Designing a Minibinder Against Thioredoxin

Our target is thioredoxin, a small protein known for exchanging disulfide bonds with other proteins. The site is a largely helical surface rich in positive charge.

Target sequence: MYTELTEDTLQNIVNDNEKVVVQYGATWCGNCRIMKPKFKKLAAENEEIPFLYVDAEKLPESRKLATVDNLPTFAIFKNGELVNQVQSNQAESLINLFNELH

The starting design, an 81-residue minibinder: DEFPESVYDDFDDYMIEFLDDDDDNFQNMLIMQGLNDLESLIKQKGGKVSKKEFDKMMEKLMKKYKKIKKEHKEERRRRAQ

Here is the predicted structure of the unmutated complex.
């Protein structure tokens, strides 16, 4: 299920869910806007898993759960812990990252 | 008629249905051009884009890129020979 996170609460969400997928982005980020429909498509194919869009400038505590040095950064969480992340504008990279959650 | 703030969600829905297993760079070009067209339409309408206006813009975009996509596939097929 796709959701745009509006409160700085990602830590609570990753603790409360077995699997979580995150896109870190920002409103000025062109590649973030390009990747958003691709992220939402993957979310629609996996409705049981929370897919969260996180504004990395507005939500600094949620940003800290990964290493967000460039945007977009995609991160996968399992049982409250970061599993892996990738910075990319390619759907293949997002899909390969997601497949690490099984 | 829906409010303009939902138009970006509708754009995403069009892209989700239209995108296939094509080259990621081609998909990115389509999405970028579509976002530029949408923002131009929003600016032209003072932030109030009707569903009807949005759908017309998207249909034009999809027709244009169906032509480009067909030409892209034909070029790739020729090079593979």
């Amino acid at each position: 299920m796709y959701t745009e996170l509006t409160e700085d609460t990602l830590q609570n969400i990753v603790n409360d869910n077995e699997k979580v997928v995150v896109q870190y982005g920002a409103t000025w980020c062109g590649n973030c806007r390009i990747m958003k429909p691709k992220f939402k498509k993957l979310a629609a194919e996996n409705e049981e898993i929370p897919f969260l869009y996180v504004d990395a400038e507005k939500l600094p505590e949620s940003r800290k759960l990964a290493t967000v040095d460039n945007l977009p950064t995609f991160a996968i969480f399992k049982n409250g812990e970061l599993v892996n992340q990738v910075q990319s504008n390619q759907a293949e990279s997002l899909i390969n990252l997601f497949n690490e959650l099984h | 008629d829906e409010f303009p703030e939902s138009v970006y969600d509708d754009f995403d829905d069009y892209m989700i249905e239209f995108l296939d297993d094509d080259d990621d760079n081609f998909q990115n070009m389509l999405i970028m051009q579509g976002l530029n067209d949408l923002e131009s339409l929003i600016k032209q309408k003072g932030g109030k884009v009707s569903k009807k206006e949005f759908d017309k813009m998207m249909e034009k975009l999809m027709k244009k890129y169906k032509k480009i996509k067909k030409e892209h596939k034909e070029e790739r097929r020729r090079r593979a020979q």

On the target, the basic residues R33, K36, K38, K40 and K41 surround the nonpolar I34 and P37. The site also takes in T27, N89 and Q90 in loops, A91, E92 and I95 in a helix, and E4 on a strand.

At the start, binder helix 1 sets D12, M15 and I16 against target P37, while its D9 and D12 form salt bridges with target K40. Helix 2 covers target I34 with N28, I31 and M32 and makes polar contacts with target R33, K38 and the stretch from N89 to A91.

Plausible as they may seem, all structures and binding effects here are computed, not measured. Each mutant is made from and compared with the best design so far, which we call the parent sequence.

Is there any predicted binding benefit from F3L, in a loop near the binder's N-terminus?

Result: Yes, a predicted benefit. Neither the phenylalanine nor the smaller leucine holds a lasting contact with the target, so the contacts do not explain the gain. F3L enters the parent sequence.

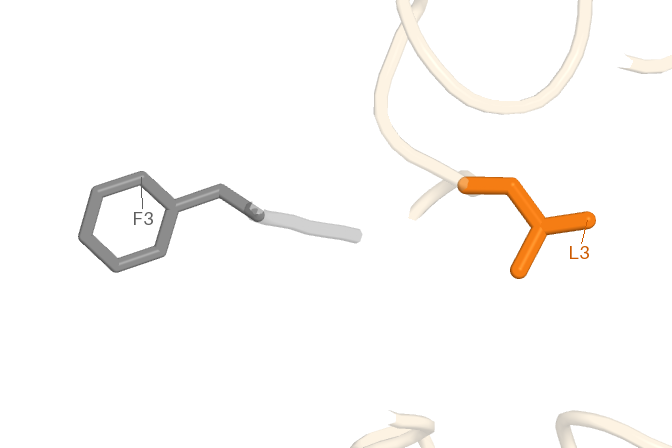
F3L, with the old binder laid onto the new pose, the old side chain gray and the new one orange; target residues, blue in the close-ups, are too distant to be drawn here. Throughout, dashed lines are the polar contacts of just the one model drawn; the text counts only contacts that most of the models share.

Can you tell me if M15R, in binder helix 1, compromises predicted binding?

Result: Yes, predicted binding is severely compromised. Methionine rests against target P37, and with arginine the binder has no reliable placement. A likely reason is that a nonpolar contact gives way to a positive charge facing an already positive surface. We keep M15.

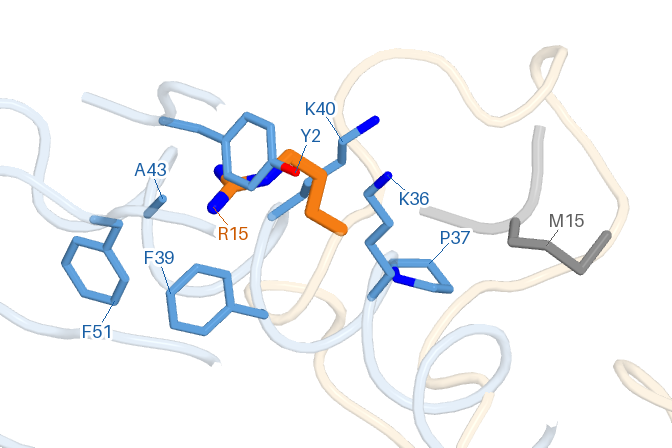
M15R laid onto the parent's pose, with target residues including K36, P37, F39 and K40.

Does D9F, also in helix 1, leave the binder's modelled affinity intact?

Result: No, modelled affinity drops. Aspartate pairs with target K40, although it lies near the like-charged target E4. Phenylalanine leans on K40 without pairing with its charge. Elsewhere, binder D12 gains contact with target K36 and binder D13 forms a salt bridge with K40, but these apparently do not repay the loss. D9 stays.

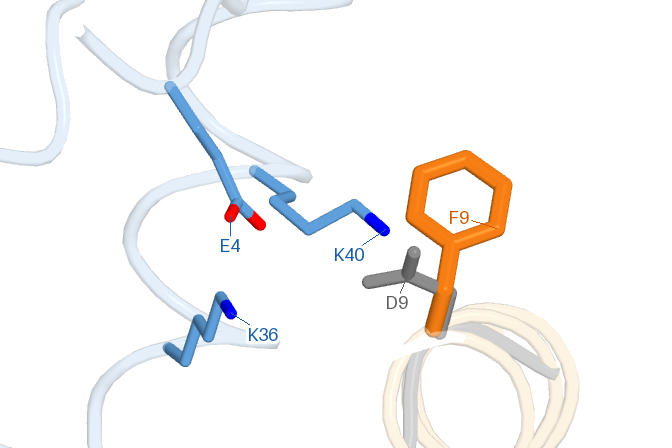
D9F with target E4, K36 and K40.

What would you expect if I16H in binder helix 1 and L35Q in helix 2 were applied together?

Result: Expect much weaker binding. In the parent, I16 lies across target P37, K40 and K41, and L35 touches target R33. The mutant's position on the target becomes uncertain. Both replacements make a nonpolar contact residue more polar, which may be the trouble, but we cannot divide the blame. Neither is kept.

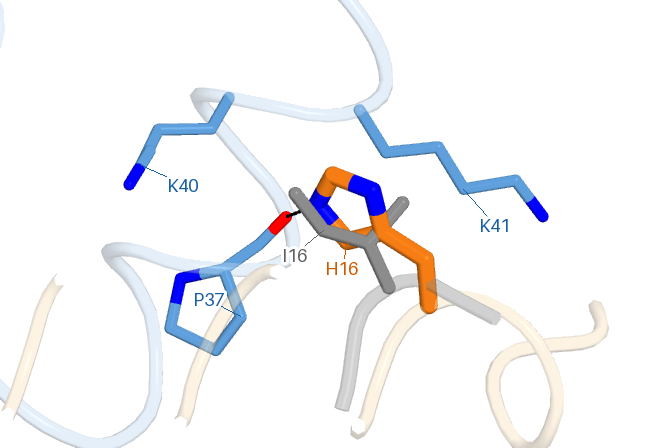
I16H with target P37, K40 and K41.

What's the computed binding verdict on Q27E in binder helix 2 together with M57I in helix 3?

Result: Favorable, with stronger binding predicted. Neither position steadily engages the target, before or after. Elsewhere, binder D21 gains a salt bridge to target K41, while binder L19 loses a backbone hydrogen bond to that lysine. Extra negative charge may suit this basic site, but neither replacement is tested alone. Both join the parent sequence.

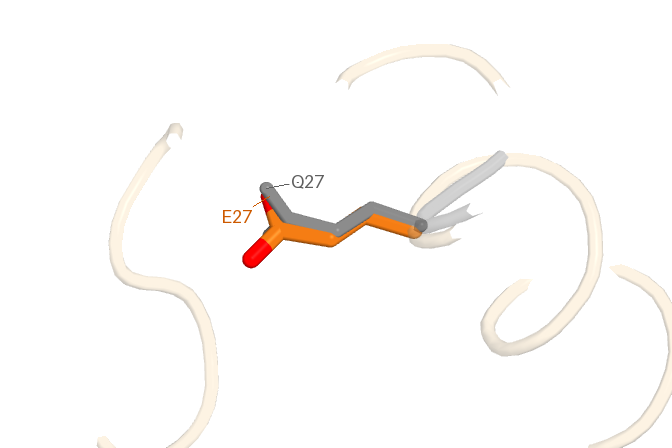
Q27E, with no target residue near enough to be drawn.

Does any modelled benefit come from combining M15G in binder helix 1 with N28D in helix 2?

Result: None. The pair is a large predicted liability. M15 covers target P37, while N28 touches target I34 and hydrogen-bonds to target K38 and the backbone of N89. No dependable complex emerges for the mutant. Glycine removes a side chain and tends to loosen helices, and aspartate lacks asparagine's hydrogen-bond donor, so either could be responsible. Both are dropped.

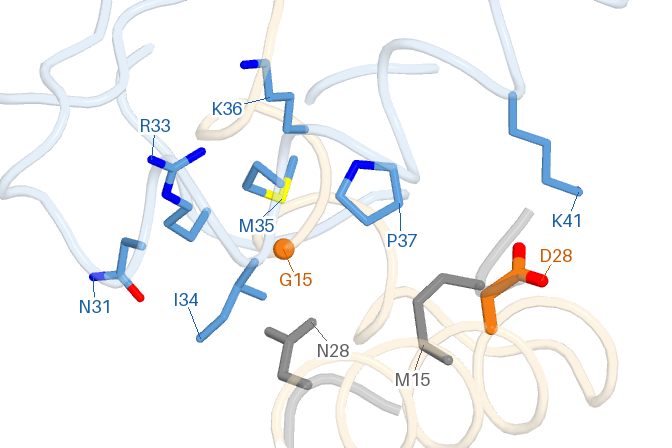
N28D and M15G laid onto the parent's pose, with target residues including R33, I34, P37 and K41.

Tell me, does N25A in binder helix 2 compromise binding in the prediction?

Result: Yes, predicted binding suffers. Asparagine hydrogen-bonds to target Q90, whereas alanine only grazes it. Binder L19 and I31 gain contacts with target K41 and P37, respectively, but binder M15 slips off P37. The missing hydrogen bond is the simplest explanation, though that shift may contribute. N25 remains.

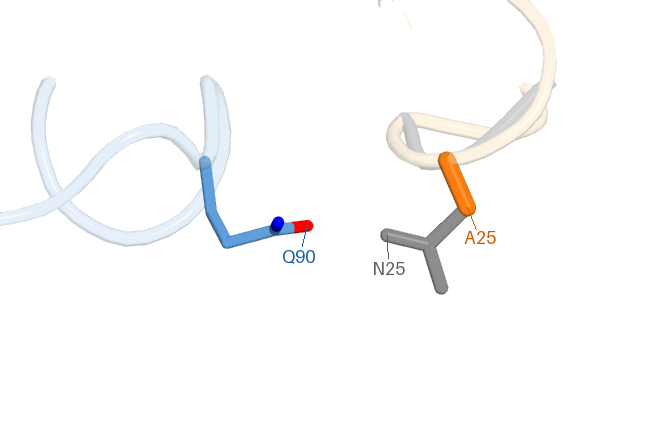
N25A with target Q90.

Does the binder's computed affinity survive D9E in helix 1 intact?

Result: No, computed affinity falls. Glutamate keeps the charge and stays close to target E4, but the salt bridge to target K40 is gone. Both replacements tried here give up that bridge, which suggests that the position needs a negative charge at aspartate's shorter reach. The parent sequence is unchanged.

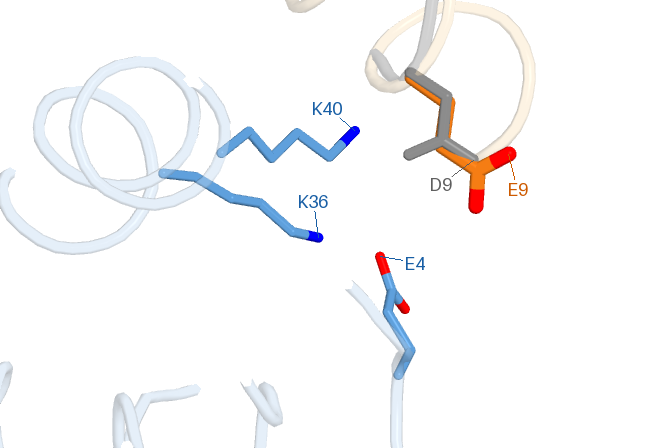
D9E with target E4, K36 and K40.

What would you expect from D21E, in the loop between binder helices 1 and 2?

Result: Expect roughly unchanged binding. Either acid forms a salt bridge with target K41. The chemical change is the same as in D9E, but a loop facing a flexible lysine can perhaps absorb the extra length. The parent sequence keeps D21.

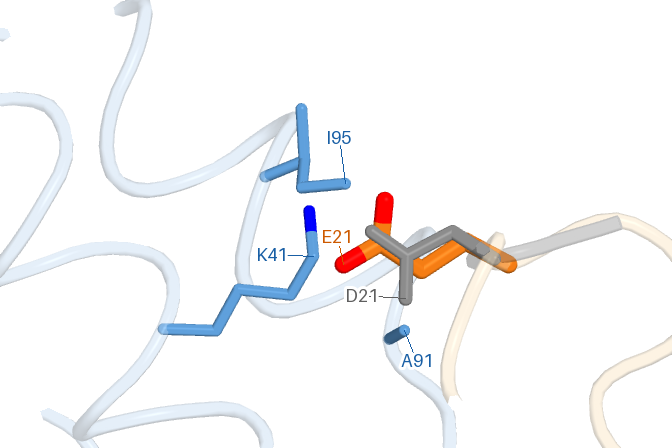
D21E with target K41, A91 and I95.

What's the predicted verdict on E5Y, early in binder helix 1?

Result: Unfavorable, with much weaker binding predicted. In the current parent, E5 forms salt bridges with target R33 and K36, despite sitting near target E4. Tyrosine finds no stable contact. The attraction to the basic residues seems to be worth more than relief from the neighboring acid. We retain E5.

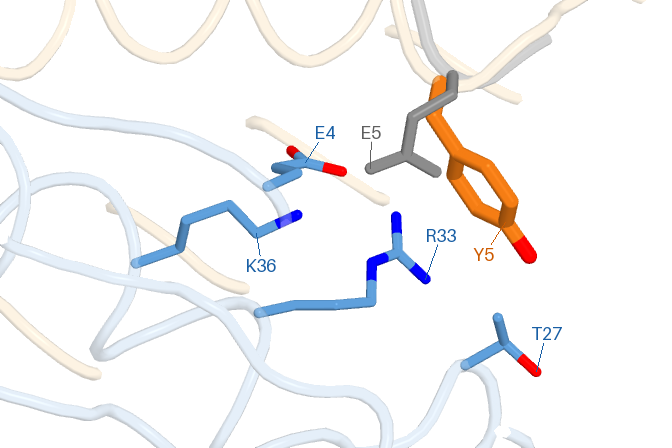
E5Y with target E4, T27, R33 and K36.

Is any binding benefit predicted from I31L in binder helix 2?

Result: None. It's a predicted liability. Both isomers sit against target I34, but in the mutant binder M15 loses its contact with target P37. Moving the side chain's branch point may alter how the helices settle onto this nonpolar patch. I31 stays.

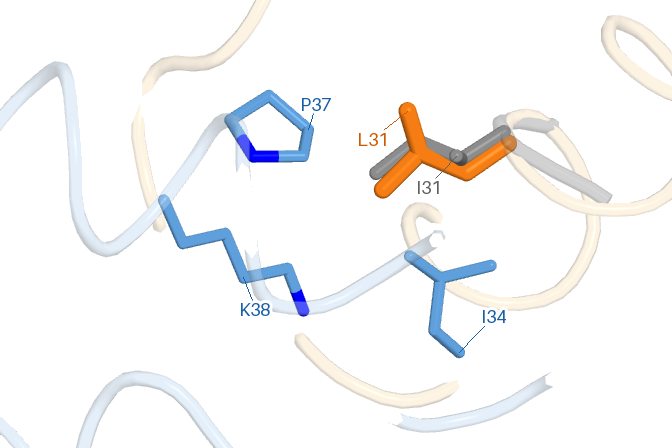
I31L with target I34, P37 and K38.

Can you tell me whether E5P, in binder helix 1, compromises modelled binding?

Result: Yes, modelled binding is weaker. Proline gives up the salt bridges to target R33 and K36 and makes no lasting contact of its own. Binder Y8 also leaves R33, while binder E39 gains a salt bridge to it. Proline can disturb a helix, but the loss shared with tyrosine points toward the missing charge. The replacement is discarded.

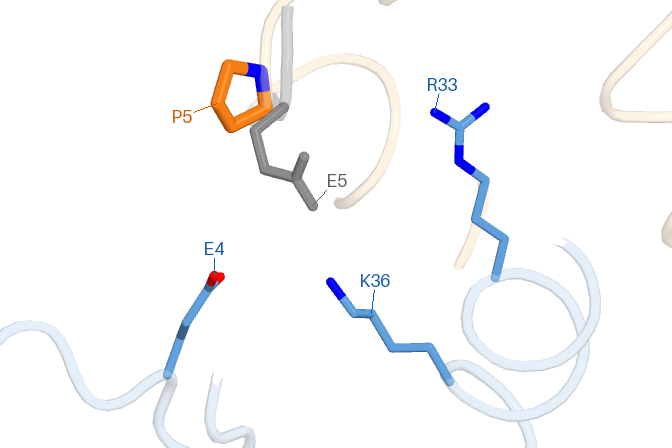
E5P with target E4, R33 and K36.

Do E2S in the binder's N-terminal loop and D12W in helix 1 together leave predicted affinity intact?

Result: No, predicted affinity drops sharply. E2 only brushes target T27, whereas D12 fits against target P37 and K40 and pairs with the lysine's charge. The mutant cannot be placed with confidence. A bulky tryptophan at that central position is the likelier cause, although this pair cannot prove it. Neither replacement goes forward.

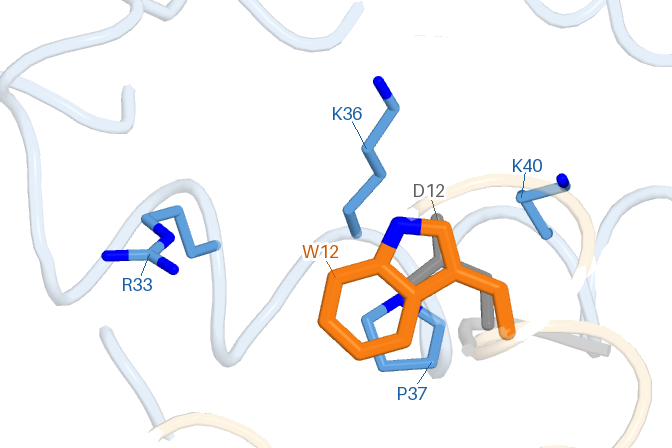
D12W with target R33, K36, P37 and K40.

What would you expect if L19I were made in the loop after binder helix 1?

Result: Expect stronger binding, probably. Leucine contacts target P37, and isoleucine keeps that contact while also reaching target K38 and K41. Binder E27, introduced earlier, now forms a salt bridge with K38. Isoleucine's shape may fit better among the proline ring and the lysines' hydrocarbon stems. L19I joins the parent sequence.

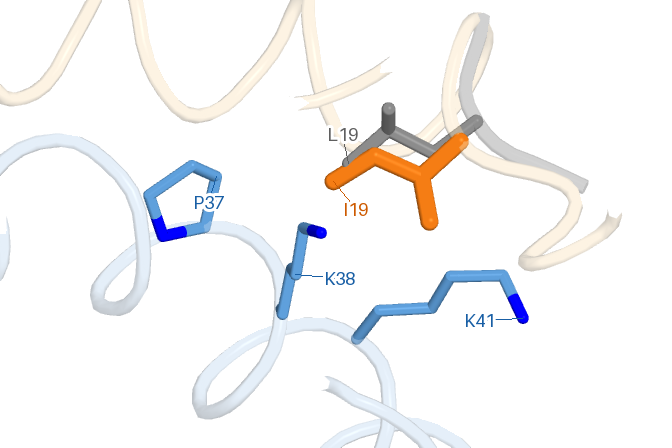
L19I with target P37, K38 and K41.

What's the modelled verdict on M15K in binder helix 1 combined with L35S in helix 2?

Result: Unfavorable, with far weaker binding predicted. M15 lies on target P37, while L35 by now only skims target R33. The mutant has no well-defined binding arrangement. Lysine recalls the damage done by arginine alone at position 15, so losing methionine is a reasonable suspect, though serine may add to it. We keep neither.

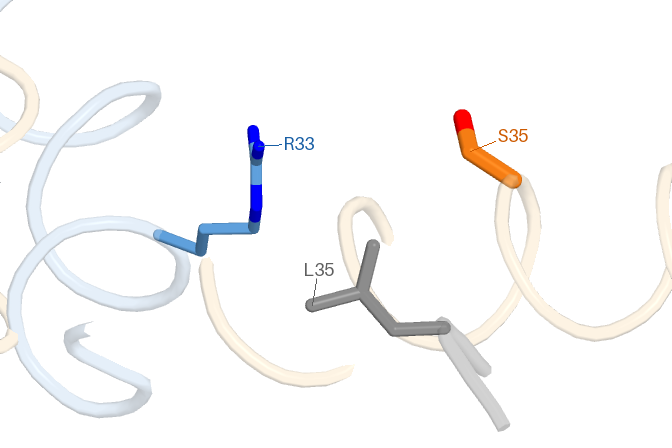
L35S laid onto the parent's pose, with target R33.

Is there any computed benefit from D12V in binder helix 1 with N28Y in helix 2?

Result: None. Together they are a major predicted liability. Valine cannot reproduce D12's salt bridge to target K40, and tyrosine is probably too large to mimic N28's hydrogen bonds to target K38 and the N89 backbone. The mutant's placement is too uncertain to show new contacts, and the effects cannot be separated. The parent sequence stands.

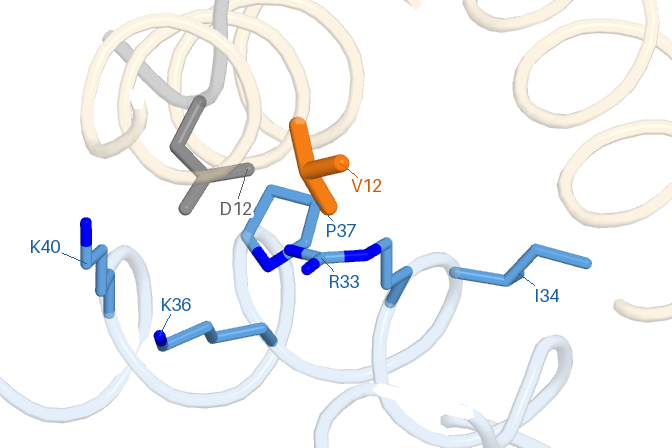
D12V laid onto the parent's pose, with target R33, I34, K36, P37 and K40.

The best design overall carries F3L, Q27E, M57I and L19I. It is predicted to bind far better than the starting design, and its interface is modelled with confidence.

Final sequence: DELPESVYDDFDDYMIEFIDDDDDNFENMLIMQGLNDLESLIKQKGGKVSKKEFDKIMEKLMKKYKKIKKEHKEERRRRAQ

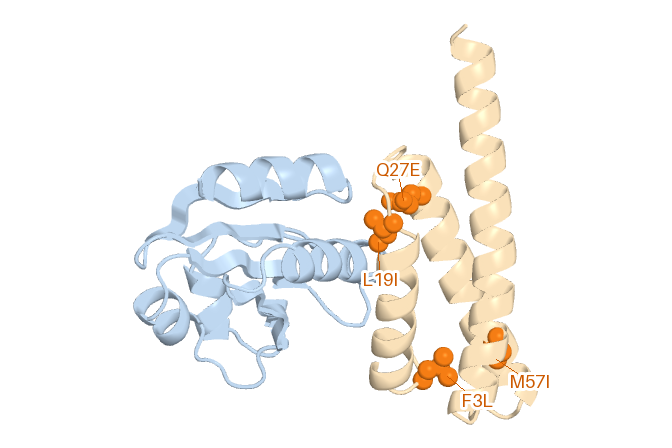
The whole final complex, with the target pale blue, the binder pale orange and the side chains that differ from the start shown as orange spheres.

So what does this target want from a binder? The predictions favor acids placed to meet its basic residues: binder E5 at target R33, D9 and D12 at target K40, and D24 and E27 at target K38. They favor nonpolar side chains in between, with binder M15 and I19 on target P37, I16 and I19 along the target's lysines, I31 and M32 on target I34, and the aromatic Y8 against target R33. Small amides complete the interface, with binder N25 hydrogen-bonding to target Q90, and binder N28 to target K38 and the N89 backbone. Binder L3 is favored for reasons the contacts do not reveal, while I57 is supported only in company with E27.

On the binder, the predictions disfavor a positive charge at position 15, removal of the acid at 5 or 9, and loss of the hydrogen bond at 25. The evidence against changing 12, 16, 28 and 35 comes only from paired replacements. Even conservative changes depend on their setting: glutamate is tolerated at 21 but costly at 9, and isoleucine is preferred over leucine at both 19 and 31.